# Side-chain swaps in an antibody against YtxJ

The target is the bacillithiol system redox-active protein YtxJ: MGGKRVKKIAEQKQLFDAIEENGEILLFKNSTTCPISSNAFDEFKAFATEHPEVPVYYLNVQEARPLSEYVATYWDVKHESPQALLLTASEAKWHTSHSDITEQTLEKTIL

The starting antibody Fv (chains H: and L:, each numbered sequentially; target residues take no prefix): VH: EVQLVQSGAEVKKPGASVKVSCKASGYTATSGRIHWVRQAPGQGLEWIGGINRSSGSAKYRQKFQGRVTMTADTSTSTVYMELSSLRSEDTAVYYCARFGDSHQKKSSWTDRNVWGQGTLVTVSS VL: DVQVTQSPSSLSASVGDRVTITCRSSQSLLNYGPATVLSWYLHKPGKAPQLLIYEVSNRASGVPDRFSGSGSGTDFTLTISSLQPEDFATYYCMQKFGTLYTFGQGTKVEIK

Computed backbone of the complex, before any changes:
Amino acid sequence: MGGKRVKKIAEQKQLFDAIEENGEILLFKNSTTCPISSNAFDEFKAFATEHPEVPVYYLNVQEARPLSEYVATYWDVKHESPQALLLTASEAKWHTSHSDITEQTLEKTIL
Amino acid sequence: EVQLVQSGAEVKKPGASVKVSCKASGYTATSGRIHWVRQAPGQGLEWIGGINRSSGSAKYRQKFQGRVTMTADTSTSTVYMELSSLRSEDTAVYYCARFGDSHQKKSSWTDRNVWGQGTLVTVSS
Amino acid sequence: DVQVTQSPSSLSASVGDRVTITCRSSQSLLNYGPATVLSWYLHKPGKAPQLLIYEVSNRASGVPDRFSGSGSGTDFTLTISSLQPEDFATYYCMQKFGTLYTFGQGTKVEIK
């Protein structure tokens, strides 16, 4: 199973466990039907490969609408897809969306 | 070397408005919330509200709803808090802050609990 | 809005004393989010507040181990195991519920 670096989540418990284990995570909201999301997801996966120390997760919006809505509500960040968010238990430290999700943007912000 | 630097002290008359600035330096994150907290003489700390720097979305304590506006200028890494219809009880030191509290990993992205130096706003007739 | 009440409002203590401060929330923080966001701050006149404890029981970087936090649900405690001269200050709990934050009214710790 290749996915330890980019782990899929679909349920709230998985998100809570991820944050509890790592304190801070990078979460990608993926749309499985959008070309912009596909390009952004490729960039996100490239970043994850190059930076294994960063705890990274993704959700597919079409598979996990309740979780996607929970993220927007609890962290008070307007839902977008694609969207990348840097999350702690208390706040979203950073987020960006659409074509701004690039390996360069992630490196500049996260590292 | 992350700092939040606030604008200088203000003296205002009742009914006026005040706008306090908070500039981030040495800190490169483009989002996250900046919070505003005040302390009136002889009183405790009071949370006023917070603003998401990236989206411009702000949330306020109900007591201040309608009198406070928070805005962000990402090009200058500065947030602002404007409090209108000032009264003498609004005399206080106003702080901006990041409530960073990650207990985790030693990566360079770990946020910090950082407070500005405070801005004294005096409201007197 | 959620209310937060600290007890006591003030206390007098000597160096070396064990000090306990409590914080009670009007609504339970249990299972609300990924963690209970309840913090303790130290505040001295003329200085910005200083974070001591976050997420109930975690000491912030550089905070001596004489400071500890505990609790769950609605009831939380800050303990100073052996009070030092630099610990005379006002202490605040702060909680997050939803998108809103609330400070307790503060507990002033004075030298006897």
């Amino acid at each position: 199973m290749g996915g330890k670096r980019v782990k899929k989540i679909a349920e709230q418990k998985q998100l809570f466990d991820a944050i509890e284990e790592n304190g801070e995570i990078l979460l990608f909201k993926n749309s499985t039907t959008c070309p912009i999301s596909s390009n952004a997801f490729d960039e996100f996966k490239a970043f994850a490969t190059e930076h294994p120390e960063v705890p990274v997760y993704y959700l597919n919006v079409q598979e996990a609408r309740p979780l996607s809505e929970y993220v927007a509500t609890y962290w008070d960040v307007k839902h977008e897809s694609p969207q990348a968010l840097l999350l702690t238990a208390s706040e979203a430290k950073w987020h960006t969306s659409h074509s701004d999700i690039t390996e360069q943007t992630l490196e500049k912000t996260i590292l | 070397e992350v700092q939040l630097v606030q604008s200088g002290a203000e003296v205002k008359k009742p009914g006026a408005s005040v706008k306090v600035s908070c500039k981030a330096s040495g800190y490169t994150a483009t989002s996250g919330r900046i919070h505003w907290v005040r302390q009136a003489p002889g009183q405790g700390l009071e949370w006023i509200g917070g603003i998401n720097r990236s989206s411009g979305s702000a949330k306020y304590r109900q007591k201040f709803q309608g009198r406070v506006t928070m805005t962000a200028d990402t090009s200058t890494s500065t947030v602002y808090m404007e409090l209108s219809s000032l009264r003498s009880e609004d005399t206080a030191v106003y702080y901006c802050a990041r409530f960073g509290d990650s207990h985790q990993k030693k990566s360079s992205w770990t946020d910090r609990n950082v407070w500005g130096q405070g801005t004294l706003v005096t409201v007197s007739s | 809005d959620v209310q937060v009440t600290q007890s006591p409002s003030s206390l007098s203590a000597s160096v070396g004393d064990r000090v306990t401060i409590t914080c009670r929330s009007s609504q339970s923080l249990l299972n609300y989010g990924p963690a209970t966001v309840l913090s303790w701050y130290l505040h001295k006149p003329g200085k910005a507040p200083q974070l001591l404890i976050y997420e109930v029981s975690n000491r912030a970087s550089g905070v001596p181990d004489r400071f500890s936090g505990s609790g769950s649900g609605t009831d939380f405690t800050l303990t100073i195991s052996s009070l030092q001269p630099e610990d005379f200050a006002t202490y605040y709990c702060m909680q997050k519920f939803g998108t809103l934050y609330t400070f307790g009214q503060g507990t002033k710790v004075e030298i006897k």

All structures and effects on binding are a model's presumably reasonable guesses, computed rather than measured.

## CDR-H2 and the base of CDR-H3

What does H:S55E do in CDR-H2?

The modelled interface improves, and this mutant becomes the baseline. Serine only grazes H95, whereas glutamate lies against V77, K78 and H95 and hydrogen-bonds to the K78 backbone. Its longer reach probably helps, and its charge suits the neighbouring lysine. Elsewhere, L:Y101 gains a hydrogen bond to E91.

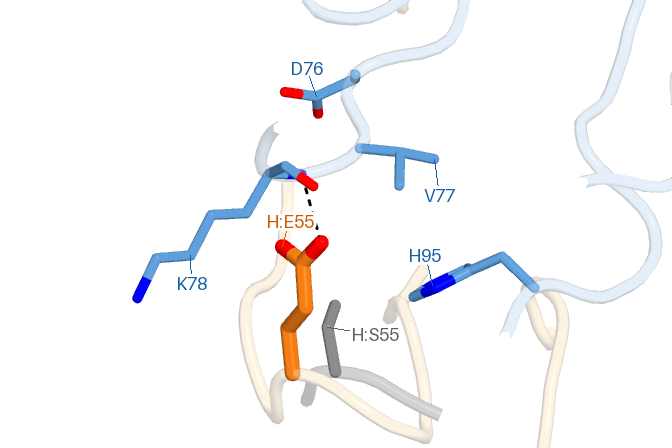
H:S55E, with the old side chain gray, the new one orange, and target residues D76, V77, K78 and H95 blue. Only one of the repeated predictions is pictured each time, with dashes for its possible hydrogen bonds; only those that persist from model to model count as bonds in the text.

What happens with H:R98G in CDR-H3 and L:A35L in CDR-L1?

Predicted binding is far weaker, so the baseline stays. H:R98 hydrogen-bonds to the K93 backbone and L:A35 brushes A89, but the mutant cannot be placed reliably. Either the missing arginine or the bulkier leucine could be responsible.

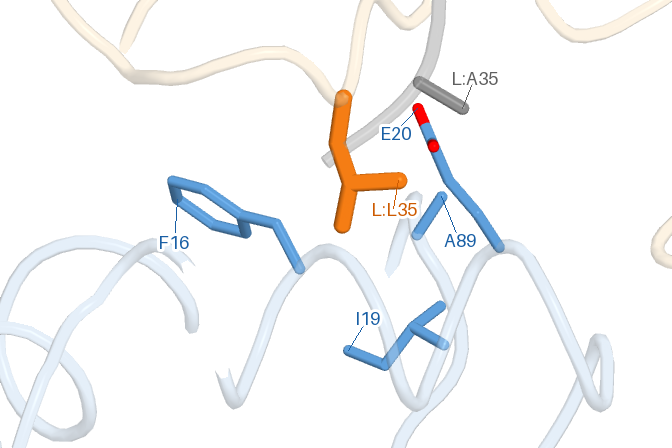
L:A35L beside F16, I19, E20 and A89.

## Around CDR-H3 and the light-chain loops

How does H:A29L in CDR-H1 fare alongside H:W109S in CDR-H3?

The pair is predicted to stabilize the complex, and both swaps are kept. Neither residue at H:29 makes a lasting target contact. Tryptophan at H:109 rests on E24, V54, L86 and I110, while serine hydrogen-bonds to E24 and K93. A small hydroxyl group may suit these charged neighbours, although an indirect contribution from H:A29L remains possible.

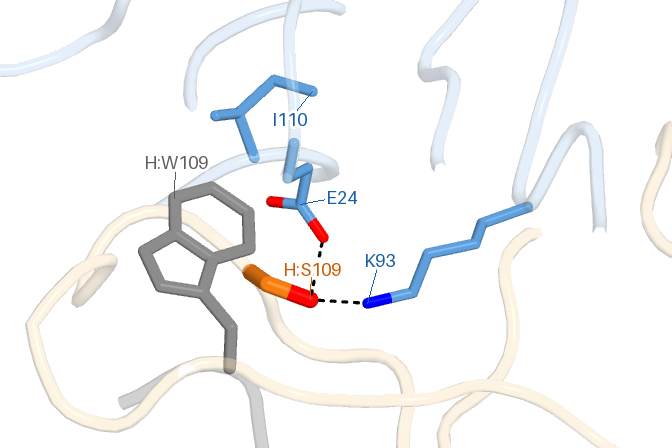
H:W109S near E24, K93 and I110, with the old binder laid onto the new pose.

What comes of H:D111Q in CDR-H3 with L:V37S in CDR-L1?

Predicted affinity is lower, and neither is retained. H:D111 meets K93 through packing and a backbone hydrogen bond, both absent with glutamine. Serine at L:37 adds A89 to valine's contact with S90, but the antibody binds in a different pose, making the cause hard to locate.

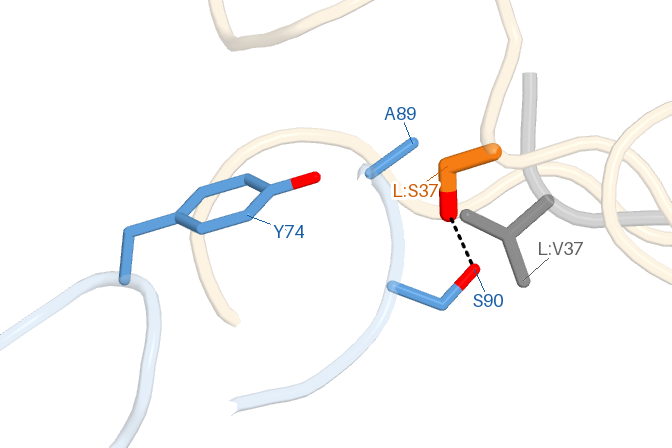
L:V37S with Y74, A89 and S90.

What if H:K105R in CDR-H3 accompanies L:P34S in CDR-L1?

The modelled interface deteriorates sharply, and the mutant is dropped without yielding a trustworthy pose. In the baseline, H:K105 merely skims E21, while L:P34 nestles among F16, I19, Y74, W75 and A89. Putting flexible, polar serine in that hydrophobic patch is the likelier cause, though it is not tested alone.

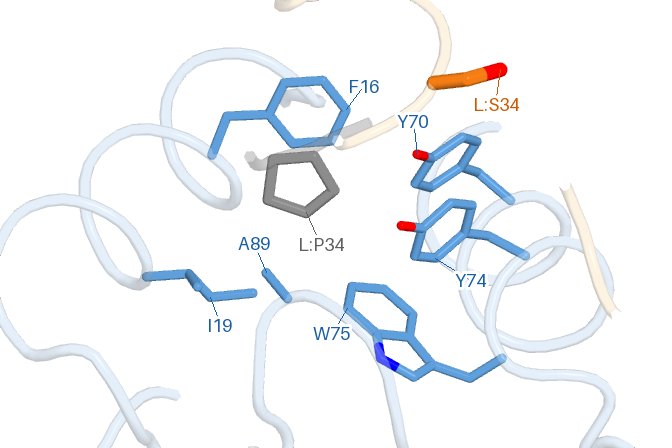
L:P34S near F16, I19, Y74 and W75, with the mutant laid onto the earlier design's pose.

How about L:V37W in CDR-L1 plus L:Y101Q in CDR-L3?

This mutant is far inferior by the score and is discarded. The baseline has L:V37 against S90 and L:Y101 hydrogen-bonded to E91, whereas the mutant's placement is uncertain. Tryptophan may crowd the site, or glutamine may fall short of E91.

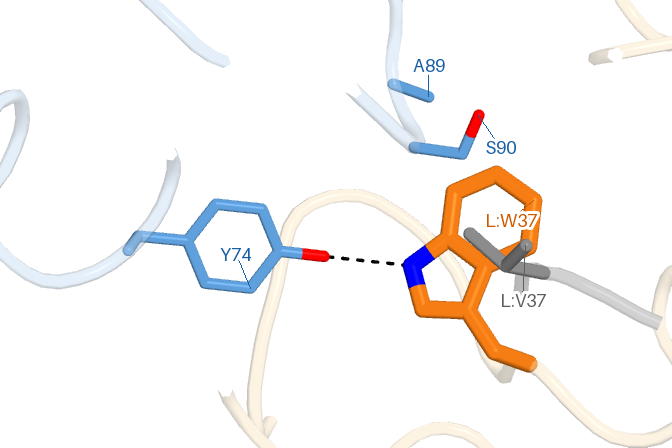
L:V37W beside Y74, A89 and S90.

What follows from H:T28S in CDR-H1 and H:S108M in CDR-H3?

Predicted binding is about the same, so the baseline stands. H:28 gives up a faint contact with T109. Serine at H:108 touches V54, and methionine also reaches E24, P55 and I110. The contacts do not explain why this broader packing brings no net gain.

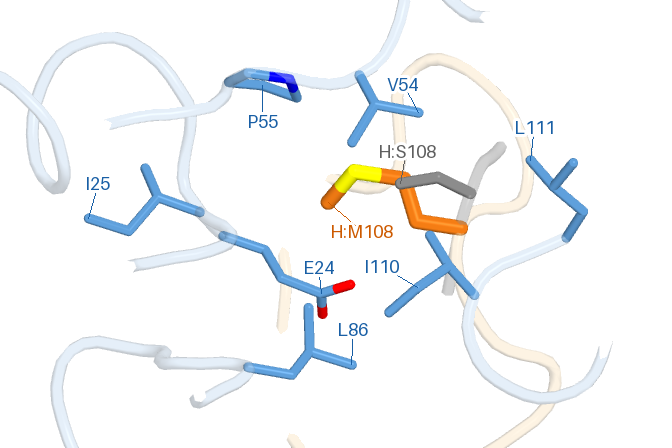
H:S108M among E24, V54, P55 and I110.

Where do H:D101Y in CDR-H3 and L:Y32E in CDR-L1 lead?

Predicted affinity is higher, and both join the baseline. Their own contacts do not explain this: H:101 trades a hydrogen bond to S90 for a light touch on T88, and L:32 goes from resting against Y74 to grazing Y70 and Y74.

The benefit may come from CDR-H3 resettling. H:Q104 gains a hydrogen bond to the N22 backbone, H:S107 gains one to E24, and H:S108 meets L111, although H:E55 no longer leans on H95.

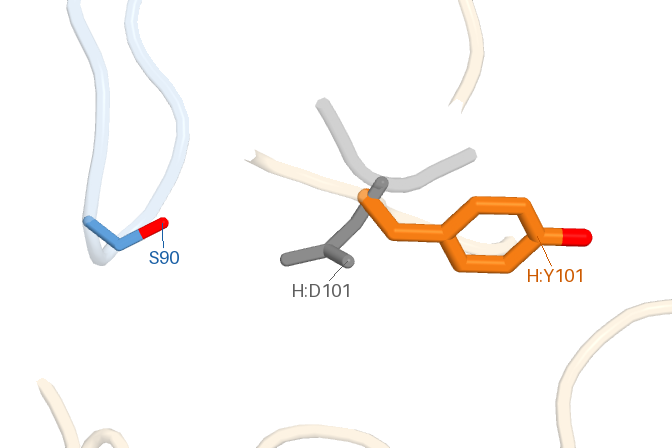
H:D101Y shown with S90.

## The target strand around E91 and its flanks

What is the effect of H:H35R in CDR-H1 with H:F99H in CDR-H3?

Together they are predicted to destabilize the complex greatly, and are set aside. Histidine at H:99 still lies against E91, but arginine at H:35 loses the hydrogen bond to it. CDR-H3 also sheds hydrogen bonds to K93 and its packing against L111. Despite a charge that complements E91, arginine may be too long here.

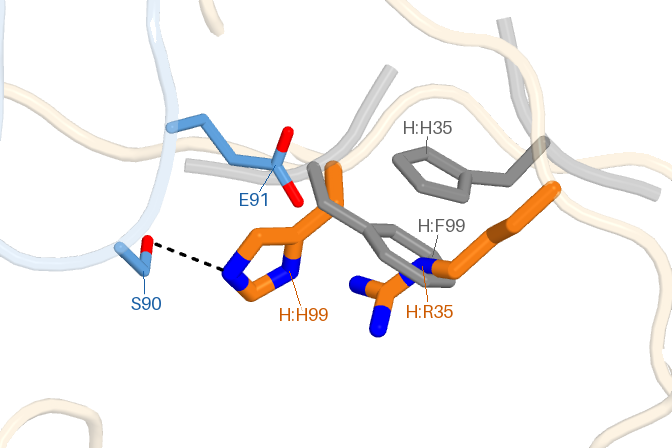
H:F99H and H:H35R beside S90 and E91.

How do H:E55G in CDR-H2 and H:S107D in CDR-H3 compare with the baseline?

Predicted binding is weaker, so neither carries forward. Glycine gives up the hold on V77 and K78, while aspartate loses serine's hydrogen bond to E24, plausibly through charge repulsion. The antibody shifts, and new contacts with E91 and D76 apparently fail to compensate.

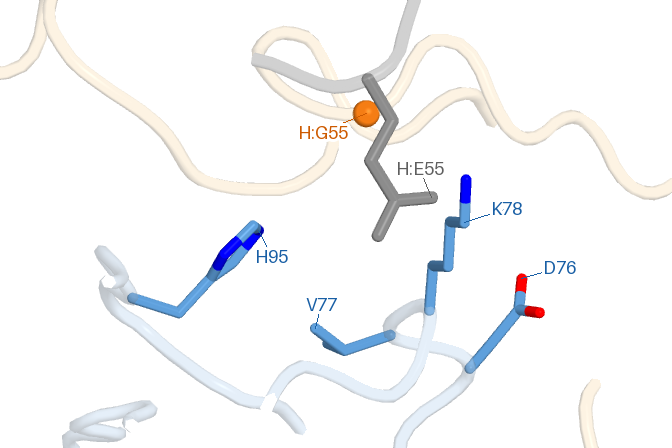
H:E55G with D76, V77, K78 and H95.

What about the neighbouring CDR-L1 swaps L:G33L and L:P34G?

Predicted affinity is much lower, and the baseline stays. L:G33 lightly touches F16, Y70 and Y74 beside the patch that proline fills, but the mutant has no dependable pose. Moving the glycine may reshape the loop, and the result again suggests that proline matters.

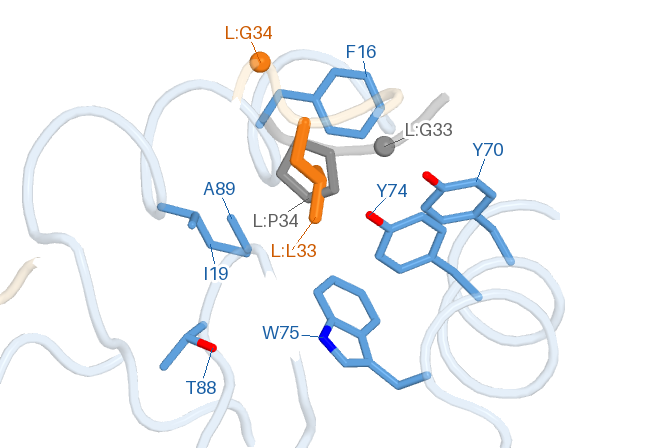
L:G33L and L:P34G near F16, I19, Y70, Y74 and W75.

What results from H:S109P in CDR-H3 with L:K96R in CDR-L3?

The modelled interface deteriorates, and the pair is not kept. Where lysine rests on S90, arginine hydrogen-bonds to the Y74 and S90 backbones and leans on Y74. Proline, lacking a hydroxyl, loses the bond to K93. That loss, with others at H95, E91 and N22, may outweigh the gains.

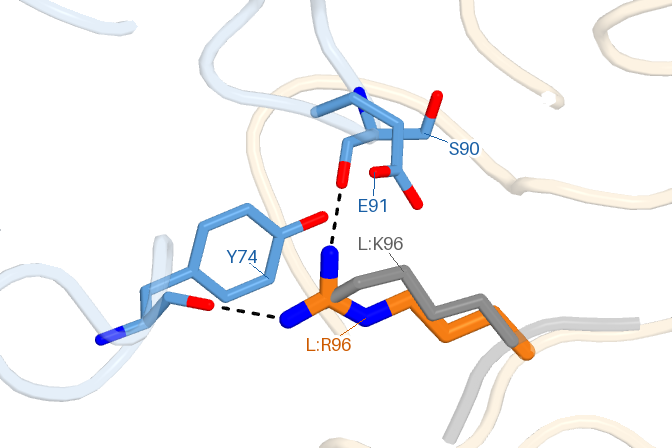
L:K96R beside Y74, S90 and E91.

How do H:G32A in CDR-H1 and H:Y101T in CDR-H3 turn out?

The mutant is roughly level by the score and is not adopted. Alanine turns glycine's glancing contacts into packing and a backbone-to-backbone hydrogen bond with K93, while threonine drops the faint T88 contact. Losses elsewhere, including the bond from H:R98 to K93, may cancel any benefit.

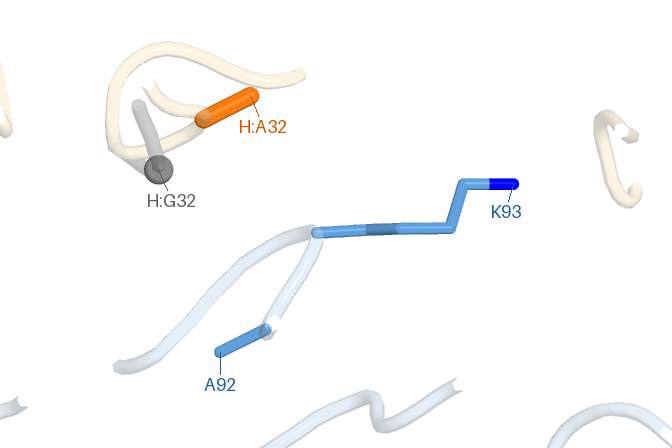
H:G32A next to A92 and K93.

What does H:F99E do in CDR-H3?

Predicted binding is far weaker, so phenylalanine stays. Its neutral ring lies against E91, whereas glutamate, though it hydrogen-bonds to S90, brings two negative charges together. Repulsion is the likely cause. Surrounding contacts rearrange too: H:D111 gains a salt bridge to K93, but H:H35 loses its bond to E91.

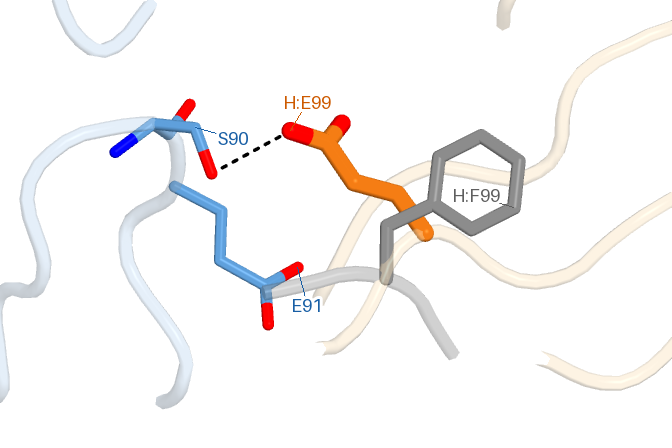
H:F99E with S90 and E91.

## The whole interface

The best design carries H:A29L, H:S55E, H:D101Y, H:W109S and L:Y32E. It is far superior to the start by the score, and its interface is confidently modelled.

Its sequence: VH: EVQLVQSGAEVKKPGASVKVSCKASGYTLTSGRIHWVRQAPGQGLEWIGGINRSEGSAKYRQKFQGRVTMTADTSTSTVYMELSSLRSEDTAVYYCARFGYSHQKKSSSTDRNVWGQGTLVTVSS VL: DVQVTQSPSSLSASVGDRVTITCRSSQSLLNEGPATVLSWYLHKPGKAPQLLIYEVSNRASGVPDRFSGSGSGTDFTLTISSLQPEDFATYYCMQKFGTLYTFGQGTKVEIK

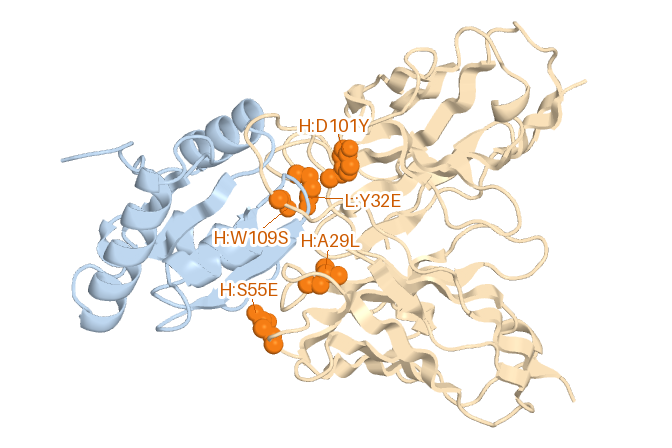
The final complex, with YtxJ pale blue, the antibody pale orange and side chains that differ from the start as orange spheres.

What does YtxJ want from a binder?

Most swaps come in pairs, so individual preferences are inferred. The predictions favor proline at L:34 in the hydrophobic patch around F16 and W75, and glutamate at H:55 reaching V77 and K78. Around E91 they favor hydrogen-bonding rings at H:35 and L:101, with neutral phenylalanine at H:99. Small hydroxyl side chains at H:107 and H:109 suit E24 and K93, while H:R98 and H:D111 also hold K93.

The predictions argue against acidic side chains facing E91 or E24, against replacing L:P34 with serine or glycine, and more tentatively against extra bulk at H:35, L:35 or L:37. They favor new contacts mainly when the established network survives.